# Recognition of a DUF1918 protein by an antibody Fv

The target was a DUF1918 domain-containing protein from an unclassified *Amycolatopsis*.

Target sequence: MHAQPGDWLVVKGVRLDLPEQRGRIVATGKPDGSPPFTVRWLADDRVTTVFPGSDAVVLTETEIAEQDRKERSRFERLRALRRAKRGAHDART

Starting Fv, numbered sequentially along each chain: VH: EVQLVQSGGGLVQPGRSLRLSCTASGFLFNLYAMSWVRQAPGKGLEWVGFIRAKPSSYTTEYAASVKGRFTISRDDSKSIAYLQMNSLKTEDTAVYYCTRDNTAFEYWGQGTLVTVSS VL: DVVMTQSPLSLPVTPGEPASISCRSSQSHVNKIGSLLLDWYLQKPGQSPQLLIYLVSVRFSGVPDRFSGSGSGTDFTLKISRVEAEDVGVYYCMQLGENQHVTFGPGTKVDIK

Structure prediction before any mutation:
Amino acid sequence: MHAQPGDWLVVKGVRLDLPEQRGRIVATGKPDGSPPFTVRWLADDRVTTVFPGSDAVVLTETEIAEQDRKERSRFERLRALRRAKRGAHDART
Amino acid sequence: EVQLVQSGGGLVQPGRSLRLSCTASGFLFNLYAMSWVRQAPGKGLEWVGFIRAKPSSYTTEYAASVKGRFTISRDDSKSIAYLQMNSLKTEDTAVYYCTRDNTAFEYWGQGTLVTVSS
Amino acid sequence: DVVMTQSPLSLPVTPGEPASISCRSSQSHVNKIGSLLLDWYLQKPGQSPQLLIYLVSVRFSGVPDRFSGSGSGTDFTLKISRVEAEDVGVYYCMQLGENQHVTFGPGTKVDIK
């Protein structure tokens, strides 16, 4: 697994109900982009050294923007379905 | 496409209050911290403060020049960041920018002029 | 108090020629990671600032490769290998401190001479 400073490290949540963890890779272990990665985490700004496992992927800025576009569309669709279900339920009562 | 669209500026007298809004689209707003940066006429950029996302309990930080007078908040359901400015002073006159904050200020709003004058 | 300085404050340029802007932090960084959190921004006339370079040397998406950043410790440089007319504006360096506070440099105004 290789990265460059400025790439994103995305780590799947440890439980089904936890969101994925995202961090900006600020440094790599070697100039060739080899781990470990120094990561500044998006949620809390903490900086940790990470040896990525099979639950992690490196994304470029362009790739994470595309992933976010797809996730935003899914979220909006799910929210619309929940609102329609609540609206239909209220109308019957 | 990431967009930050701002509103809420204007002319106010010293000691009054004003609230600025920054509406975000094109990204998962709830995952990102948001910063405010201001620029007095003819001057450089000055960081105002930020608000973190929900996993950090929406904690905030402020520059010393505004701490105690300004409050940053957000509404993730509407994808809006807010800057509440109280006890405004003439030295608060500036264009105010919101920006998405992740290690860098990647995307910026169009700016909102606030003029504090008698 | 962290103070960021820039040199020069005004930089007249000829299109096609190289340009170089220096940035210096007054803070001696005891933290290797803190010295990496250095950005460059361009504000073109009448526009919002835009990110050019972050993490000292990483070009943001869409930024032309004629822009490059370098430096370490307290001394940093932005270079433009061949200045173009659309590169005019004010260039700011910025450092993110360990307390999560941000300091901008005073700006370097780049104009066509």
């Amino acid at each position: 697994m290789h990265a460059q400073p400025g790439d994103w490290l995305v780590v799947k949540g440890v439980r089904l109900d936890l969101p994925e963890q995202r961090g900006r890779i600020v440094a790599t272990g070697k100039p060739d982009g080899s781990p470990p990665f120094t990561v500044r985490w998006l949620a809390d700004d903490r900086v940790t050294t990470v040896f990525p496992g099979s639950d992690a992927v490196v994304l470029t800025e362009t790739e994470i923007a595309e992933q976010d576009r797809k996730e935003r569309s899914r979220f909006e669709r799910l929210r619309a379905l929940r609102r329609a279900k609540r609206g239909a339920h209220d109308a019957r009562t | 496409e990431v967009q930050l669209v701002q509103s809420g500026g204007g002319l106010v007298q010293p000691g009054r209050s004003l609230r600025l809004s920054c509406t975000a689209s094109g990204f998962l707003f709830n995952l990102y911290a948001m910063s405010w940066v201001r620029q007095a006429p003819g001057k450089g950029l000055e960081w105002v403060g930020f608000i973190r996302a929900k996993p950090s309990s929406y904690t905030t930080e402020y520059a010393a020049s505004v701490k105690g007078r300004f409050t940053i908040s957000r509404d993730d359901s509407k994808s809006i960041a807010y800057l509440q400015m109280n006890s405004l002073k003439t030295e608060d006159t500036a264009v105010y920018y919101c920006t998405r904050d992740n290690t860098a200020f990647e995307y910026w709003g169009q700016g909102t002029l606030v003029t504090v004058s008698s | 108090d962290v103070v960021m300085t820039q040199s020069p404050l005004s930089l007249p340029v000829t299109p096609g020629e190289p340009a170089s802007i220096s940035c210096r932090s007054s803070q001696s960084h005891v933290n290797k990671i803190g010295s990496l959190l250095l950005d460059w921004y361009l504000q073109k006339p009448g526009q919002s600032p835009q990110l050019l370079i972050y993490l000292v040397s990483v070009r943001f998406s869409g930024v032309p490769d004629r822009f490059s950043g370098s430096g370490s410790g307290t001394d940093f440089t932005l270079k433009i290998s061949r200045v173009e007319a659309e590169d005019v504006g004010v260039y700011y360096c910025m450092q993110l401190g360990e307390n999560q506070h941000v300091t901008f440099g005073p700006g370097t105004k780049v104009d066509i001479k």

Every structure, gain, loss and tie described here was computed, not measured.

## CDR-H1 and its surroundings

The first variant combined heavy-chain Y32→F with light-chain I33→V. The tyrosine had packed on target W8 and hydrogen-bonded to D68, while the isoleucine lay against target T38 and V47. Predicted binding was greatly diminished, and the starting design remained the parent. No reliable pose emerged, so the lost hydroxyl and the shortened side chain were both suspects.

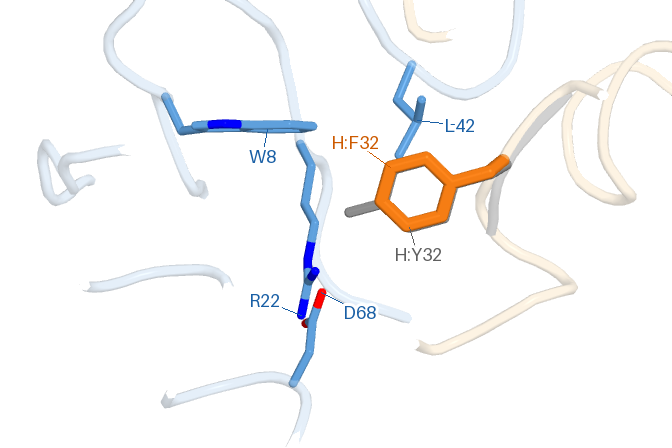
Heavy-chain Y32→F laid onto the parent's pose near target W8, R22, L42 and D68, with the old side chain gray, the new one orange and target residues blue. These views use one predicted model apiece and draw its polar contacts as dashes; the text goes by what most predictions agree on, which may be fewer bonds.

Heavy-chain G26→Y replaced a glycine that grazed target R72. The computed verdict was neutral, and the edit was not kept. Tyrosine also only brushed R72, suggesting a position at the rim with room to spare.

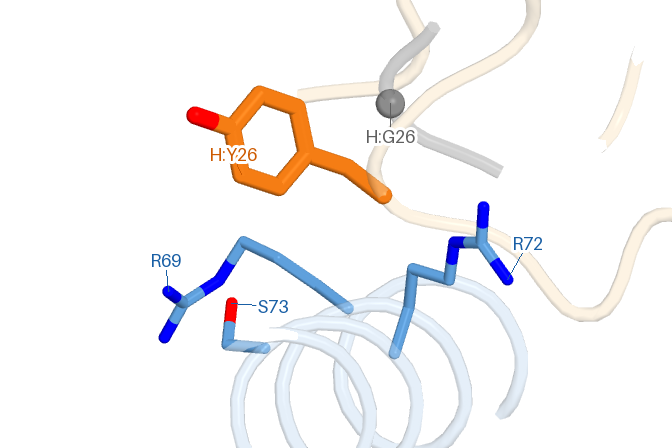
Heavy-chain G26→Y near target R69, R72 and S73.

Heavy-chain G26→D, Y32→R and P55→A came together, altering the glycine near target R72, the tyrosine on W8 and D68, and a proline that skimmed A43. The variant was predicted to underperform the parent badly and was dropped. Its pose was too uncertain to interpret, although both large losses so far had involved replacing heavy-chain Y32.

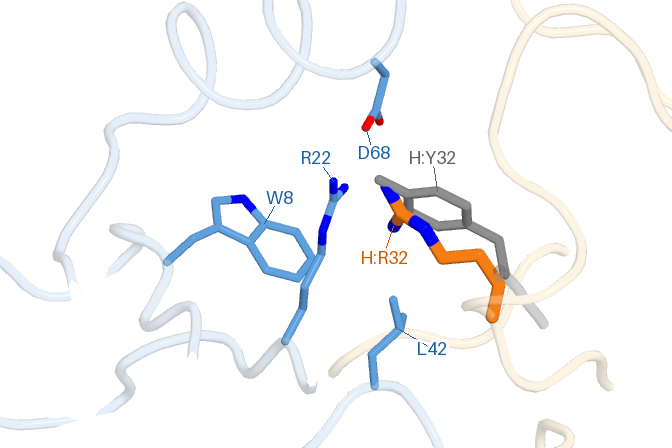
Heavy-chain Y32→R near target W8, R22, L42 and D68.

## The charged patch around target R24

Heavy-chain R52→K and E106→T were examined together. The arginine had formed a salt bridge with target D45; the glutamate had formed one with target R24 but also sat near the like-charged E61. Predicted binding was enhanced, and this variant became the parent. K52 kept the bridge, T106 scarcely reached R24, and heavy-chain N102 now hydrogen-bonded to R24 through both side chain and backbone. Relief of repulsion and these new bonds may have outweighed the lost ion pair.

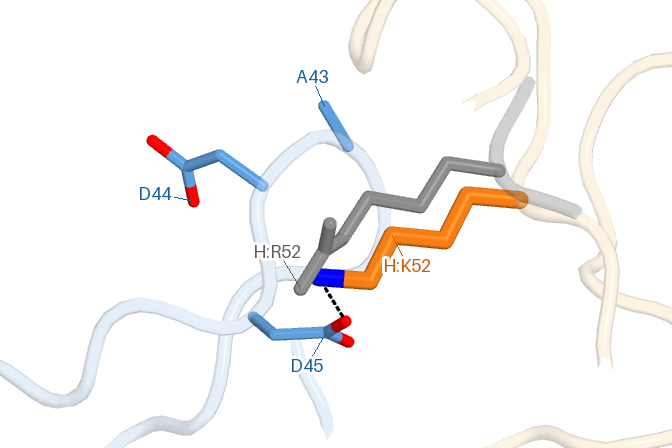
Heavy-chain R52→K near target A43, D44 and D45.

Heavy-chain N102→D, A104→S and T106→K reworked CDR-H3. N102 had touched target W8 and R24, A104 had no persistent contact, and T106 grazed R24. The computed verdict was a gain, and all three were carried forward. D102 formed a salt bridge with R24, S104 hydrogen-bonded to it, and K106 packed and ion-paired with target E61. Each new charge also lay near a like one, D102 by E61 and K106 by R24, but the favorable pairings apparently prevailed. No single edit could be credited.

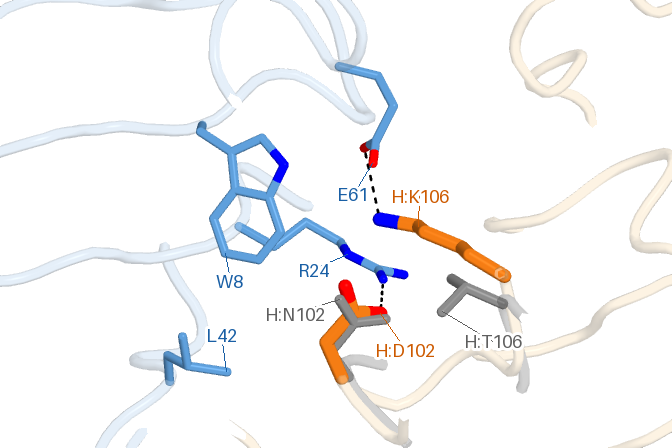
Heavy-chain N102→D and T106→K near target W8, R24, L42 and E61.

## The flanking loops and target R40

Heavy-chain P55→K was joined by light-chain V58→I and F60→A, at residues that had packed on target A43, P5 and E61, respectively. The variant fell far below the parent in predicted binding and was discarded. K55 and I58 kept their partners, but A60 no longer reached E61, and light-chain Y54 lost its packing on target R24. Removing the aromatic ring may have loosened this side, though losing proline's rigidity could also have mattered.

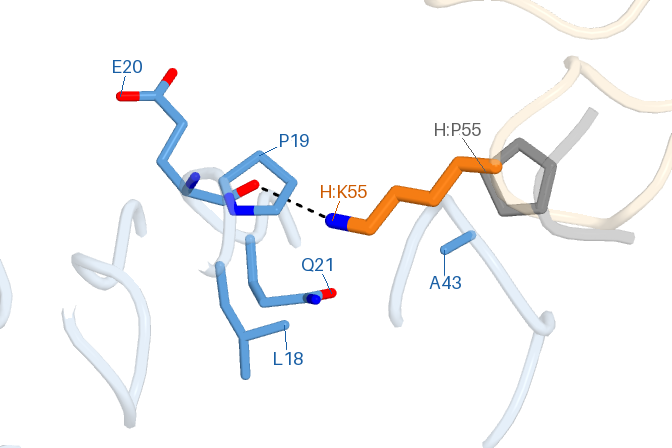
Heavy-chain P55→K near target L18, P19, E20 and A43.

Heavy-chain T103→G, examined alone, removed a side chain that packed on and hydrogen-bonded to target R40. Predicted binding was enhanced, giving a new parent. Glycine made only glancing contact with target R24 and R40, but the backbone of heavy-chain D102 gained a hydrogen bond to R40. The extra room or flexibility probably let the loop settle better, despite some packing lost by heavy-chain L28 and light-chain I33.

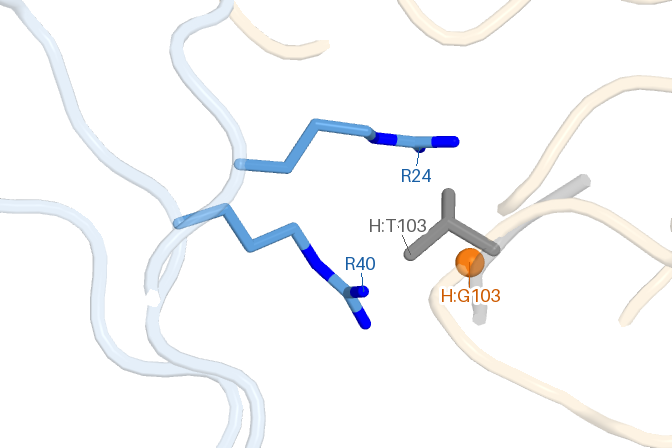
Heavy-chain T103→G near target R24 and R40.

## The surface around target R22

Heavy-chain L31→Y and Y32→R were combined with light-chain I33→L. In the parent, L31 packed on target L18 and R22, Y32 hydrogen-bonded to R22 and rested on L42, and I33 touched T38. The computed verdict was a large loss, and none was retained. Y31 barely reached R22, whereas L33 contacted T38 and V47. R32 formed a salt bridge with target D68 but sat close to the positive R22, and heavy-chain D102 lost its bridge to target R24 and its backbone bond to R40. One new ion pair seemingly could not repay that disruption.

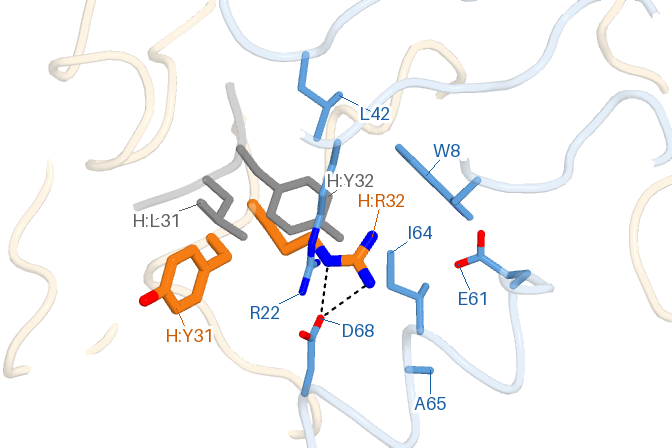
Heavy-chain Y32→R and L31→Y near target W8, R22, L42 and D68.

Heavy-chain L31→F and K52→R were tried with light-chain L96→V. L31 lay on target L18 and R22, K52 paired with D45 while near the like-charged R40, and L96 grazed R40. With these edits in place, the binder was predicted to outperform the parent, and it took over that role. F31 spread across target L18, P19, E20 and R22. The restored R52 held D45 without the close approach to R40, and V96 still only brushed R40. Light-chain L37 and Q100 engaged R40 and light-chain L55 packed on R24, although heavy-chain D102 lost its backbone bond to R40. Broader packing plausibly helped, but the edits were not separated.

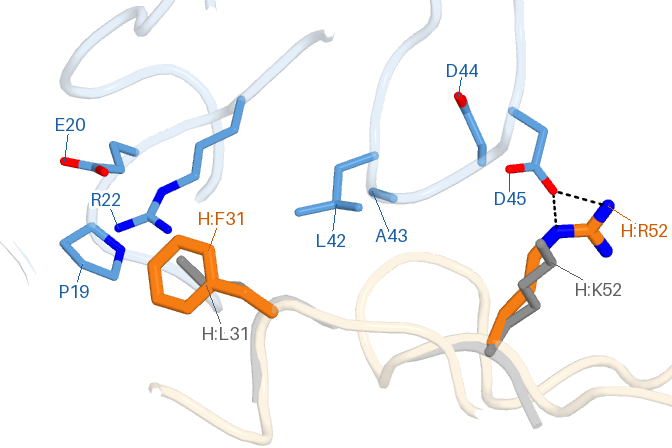
Heavy-chain L31→F and K52→R near target P19, E20, R22 and D45.

## In and around CDR-H3

Heavy-chain F50→G and light-chain Y54→R were examined together. F50 had skimmed target D45, and Y54 had packed on target G6 and R24. Predicted binding was diminished, so the parent stood. G50 made no lasting contact, while R54 paired with target E61 but lay near the positive R24. The salt bridges from heavy-chain R100 to E61 and D102 to R24 both vanished, suggesting that the added arginine competed with an existing network.

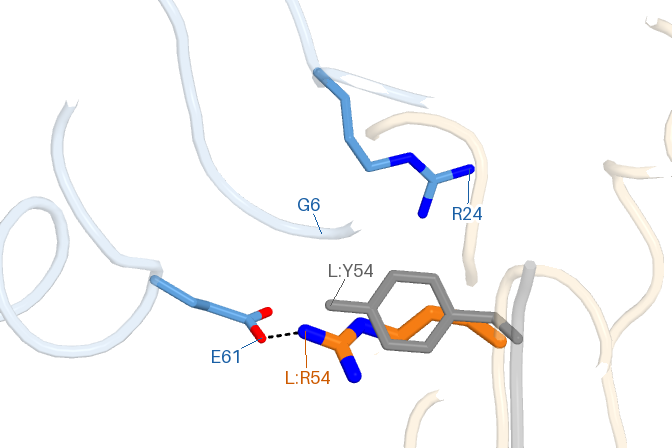
Light-chain Y54→R near target G6, R24 and E61.

Heavy-chain F31→L and S104→R changed the ring covering target L18, P19, E20 and R22 and the serine bonded to R24. The computed verdict was a large loss, and both were rejected. No dependable pose was found. Because earlier parents had tolerated leucine at position 31, a bulky cation beside target R24 was the likelier cause.

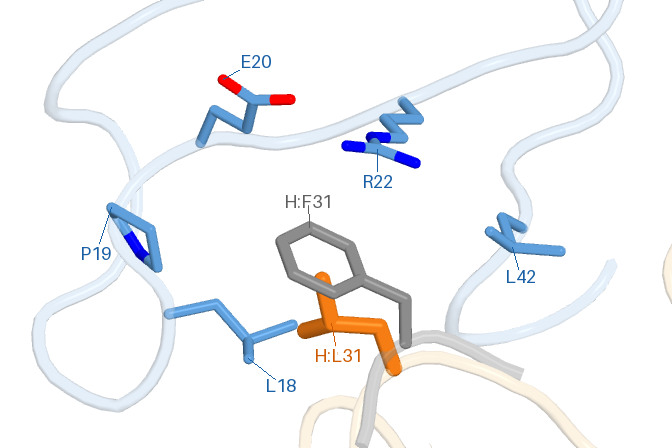
Heavy-chain F31→L laid onto the parent's pose near target L18, P19, E20 and R22.

Heavy-chain F31→W enlarged that same ring, and G103→E added a side chain where glycine had just brushed target R24 and R40. The pair was predicted to underperform the parent by a wide margin and was set aside. W31 touched target E20 and L42 but left L18, P19 and R22. E103 packed and ion-paired with R40, yet light-chain L37, L55 and Q100 lost their packing on target R40, R24 and D45, respectively. Either larger residue may have pushed the partners out of register.

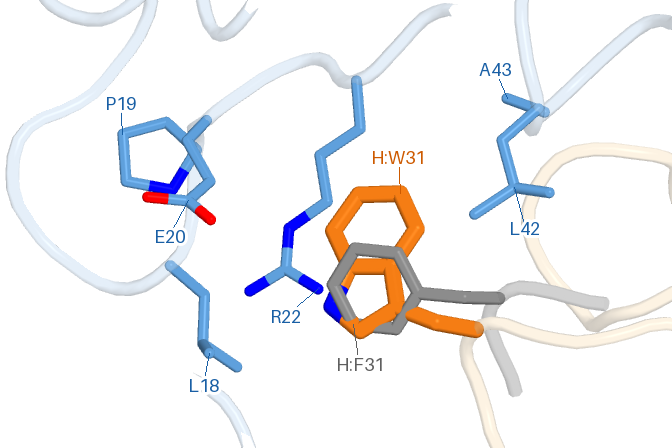
Heavy-chain F31→W near target L18, P19, E20, R22 and L42.

## Contacts toward the target's helix

Heavy-chain G26→L and R100→K were examined at the glycine grazing target R72 and the arginine paired with E61. Predicted binding was essentially unaffected, and the parent stayed. L26 packed on target R69, and the backbone of heavy-chain A24 hydrogen-bonded to R72, while K100 lost steady contact. Either the bridge was dispensable or the new contacts offset its loss.

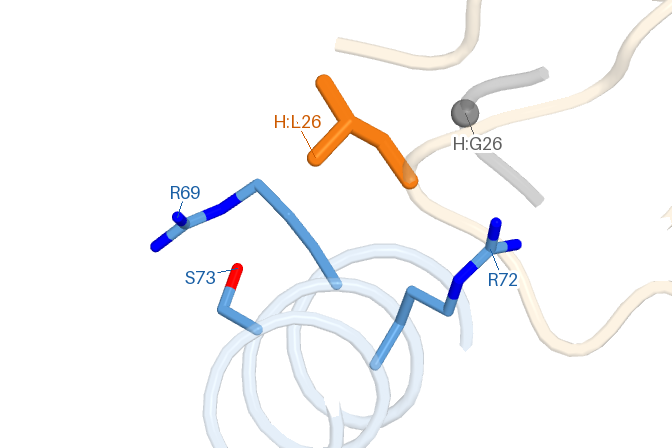
Heavy-chain G26→L near target R69, R72 and S73.

Heavy-chain K106→S was paired with light-chain G34→L. The lysine had bridged to target E61 while lying near R24; the glycine had no stable target contact. The computed verdict was a large loss, and neither was kept. With no trustworthy pose, the cause remained open: the bridge may have been missed, or CDR-L1 may have needed glycine to hold its shape.

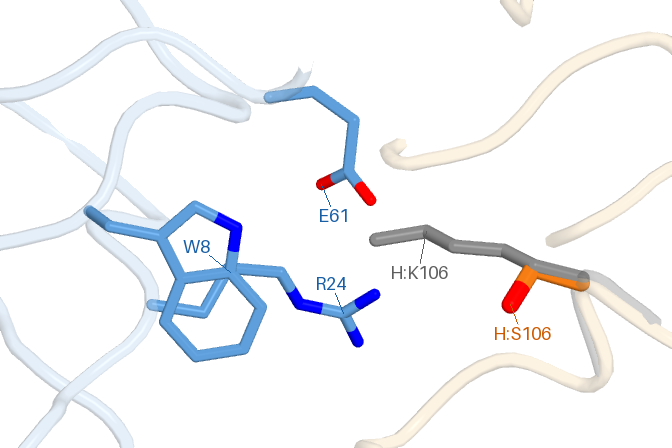
Heavy-chain K106→S laid onto the parent's pose near target W8, R24 and E61.

Heavy-chain G26→F placed a ring at the glycine bordering target R72. The variant was predicted to match the parent and was not adopted. F26 only skimmed target R69 and R72, and the backbone bond from heavy-chain A24 to R72 reappeared without evident benefit, again consistent with a tolerant rim.

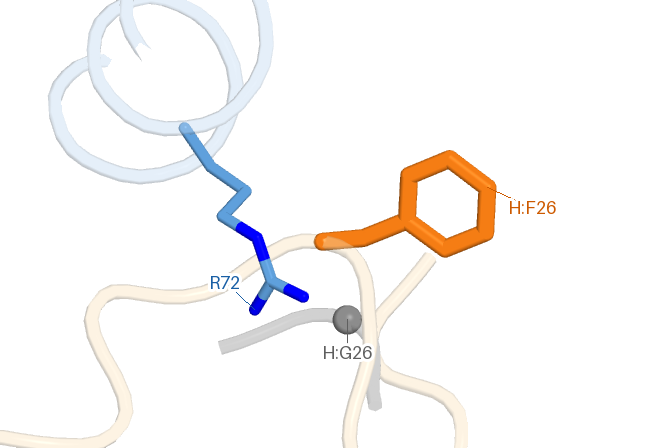
Heavy-chain G26→F near target R72.

## What the target asked of a binder

The best design carried heavy-chain L31→F, N102→D, T103→G, A104→S and E106→K, plus light-chain L96→V. It was predicted to bind far better than the start, with a confidently modelled interface.

Final Fv: VH: EVQLVQSGGGLVQPGRSLRLSCTASGFLFNFYAMSWVRQAPGKGLEWVGFIRAKPSSYTTEYAASVKGRFTISRDDSKSIAYLQMNSLKTEDTAVYYCTRDDGSFKYWGQGTLVTVSS VL: DVVMTQSPLSLPVTPGEPASISCRSSQSHVNKIGSLLLDWYLQKPGQSPQLLIYLVSVRFSGVPDRFSGSGSGTDFTLKISRVEAEDVGVYYCMQVGENQHVTFGPGTKVDIK

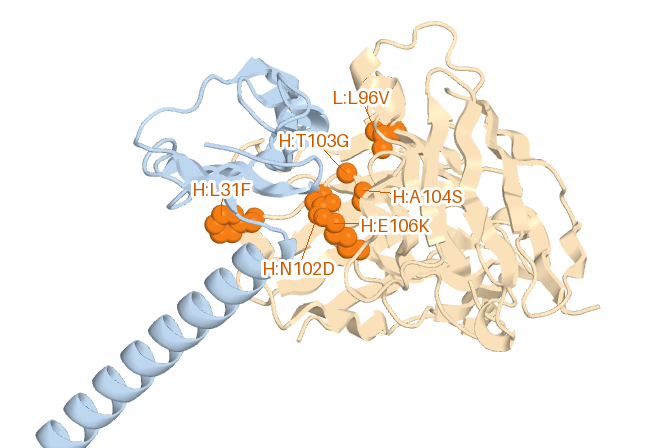
The final complex, with the target pale blue, the binder pale orange and side chains differing from the start as orange spheres.

The predictions favored a CDR-H3 matched to the target's neighboring charges: acidic heavy-chain D102 and small, polar S104 facing target R24, with basic K106 and R100 facing E61. Glycine at heavy-chain 103, beside target R40, was the only improvement isolated to one edit.

Around this center, they favored heavy-chain F31 across target L18, P19, E20 and R22, Y32 against R22 and L42, and a basic residue at 52 for D45. On the light chain, the best design kept aromatic Y54 and aliphatic L55 on target R24, aliphatic I33 on T38 and V47, and L37 with hydrogen-bonding Q100 at R40.

Although drawn from combined edits, the predicted losses argued against replacing heavy-chain Y32, placing arginine at heavy-chain 104 or light-chain 54, enlarging heavy-chain F31 or G103, and stripping the ring from light-chain F60. Bulk at heavy-chain 26 brought no predicted benefit, and a new salt bridge was a poor trade when established contacts disappeared with it.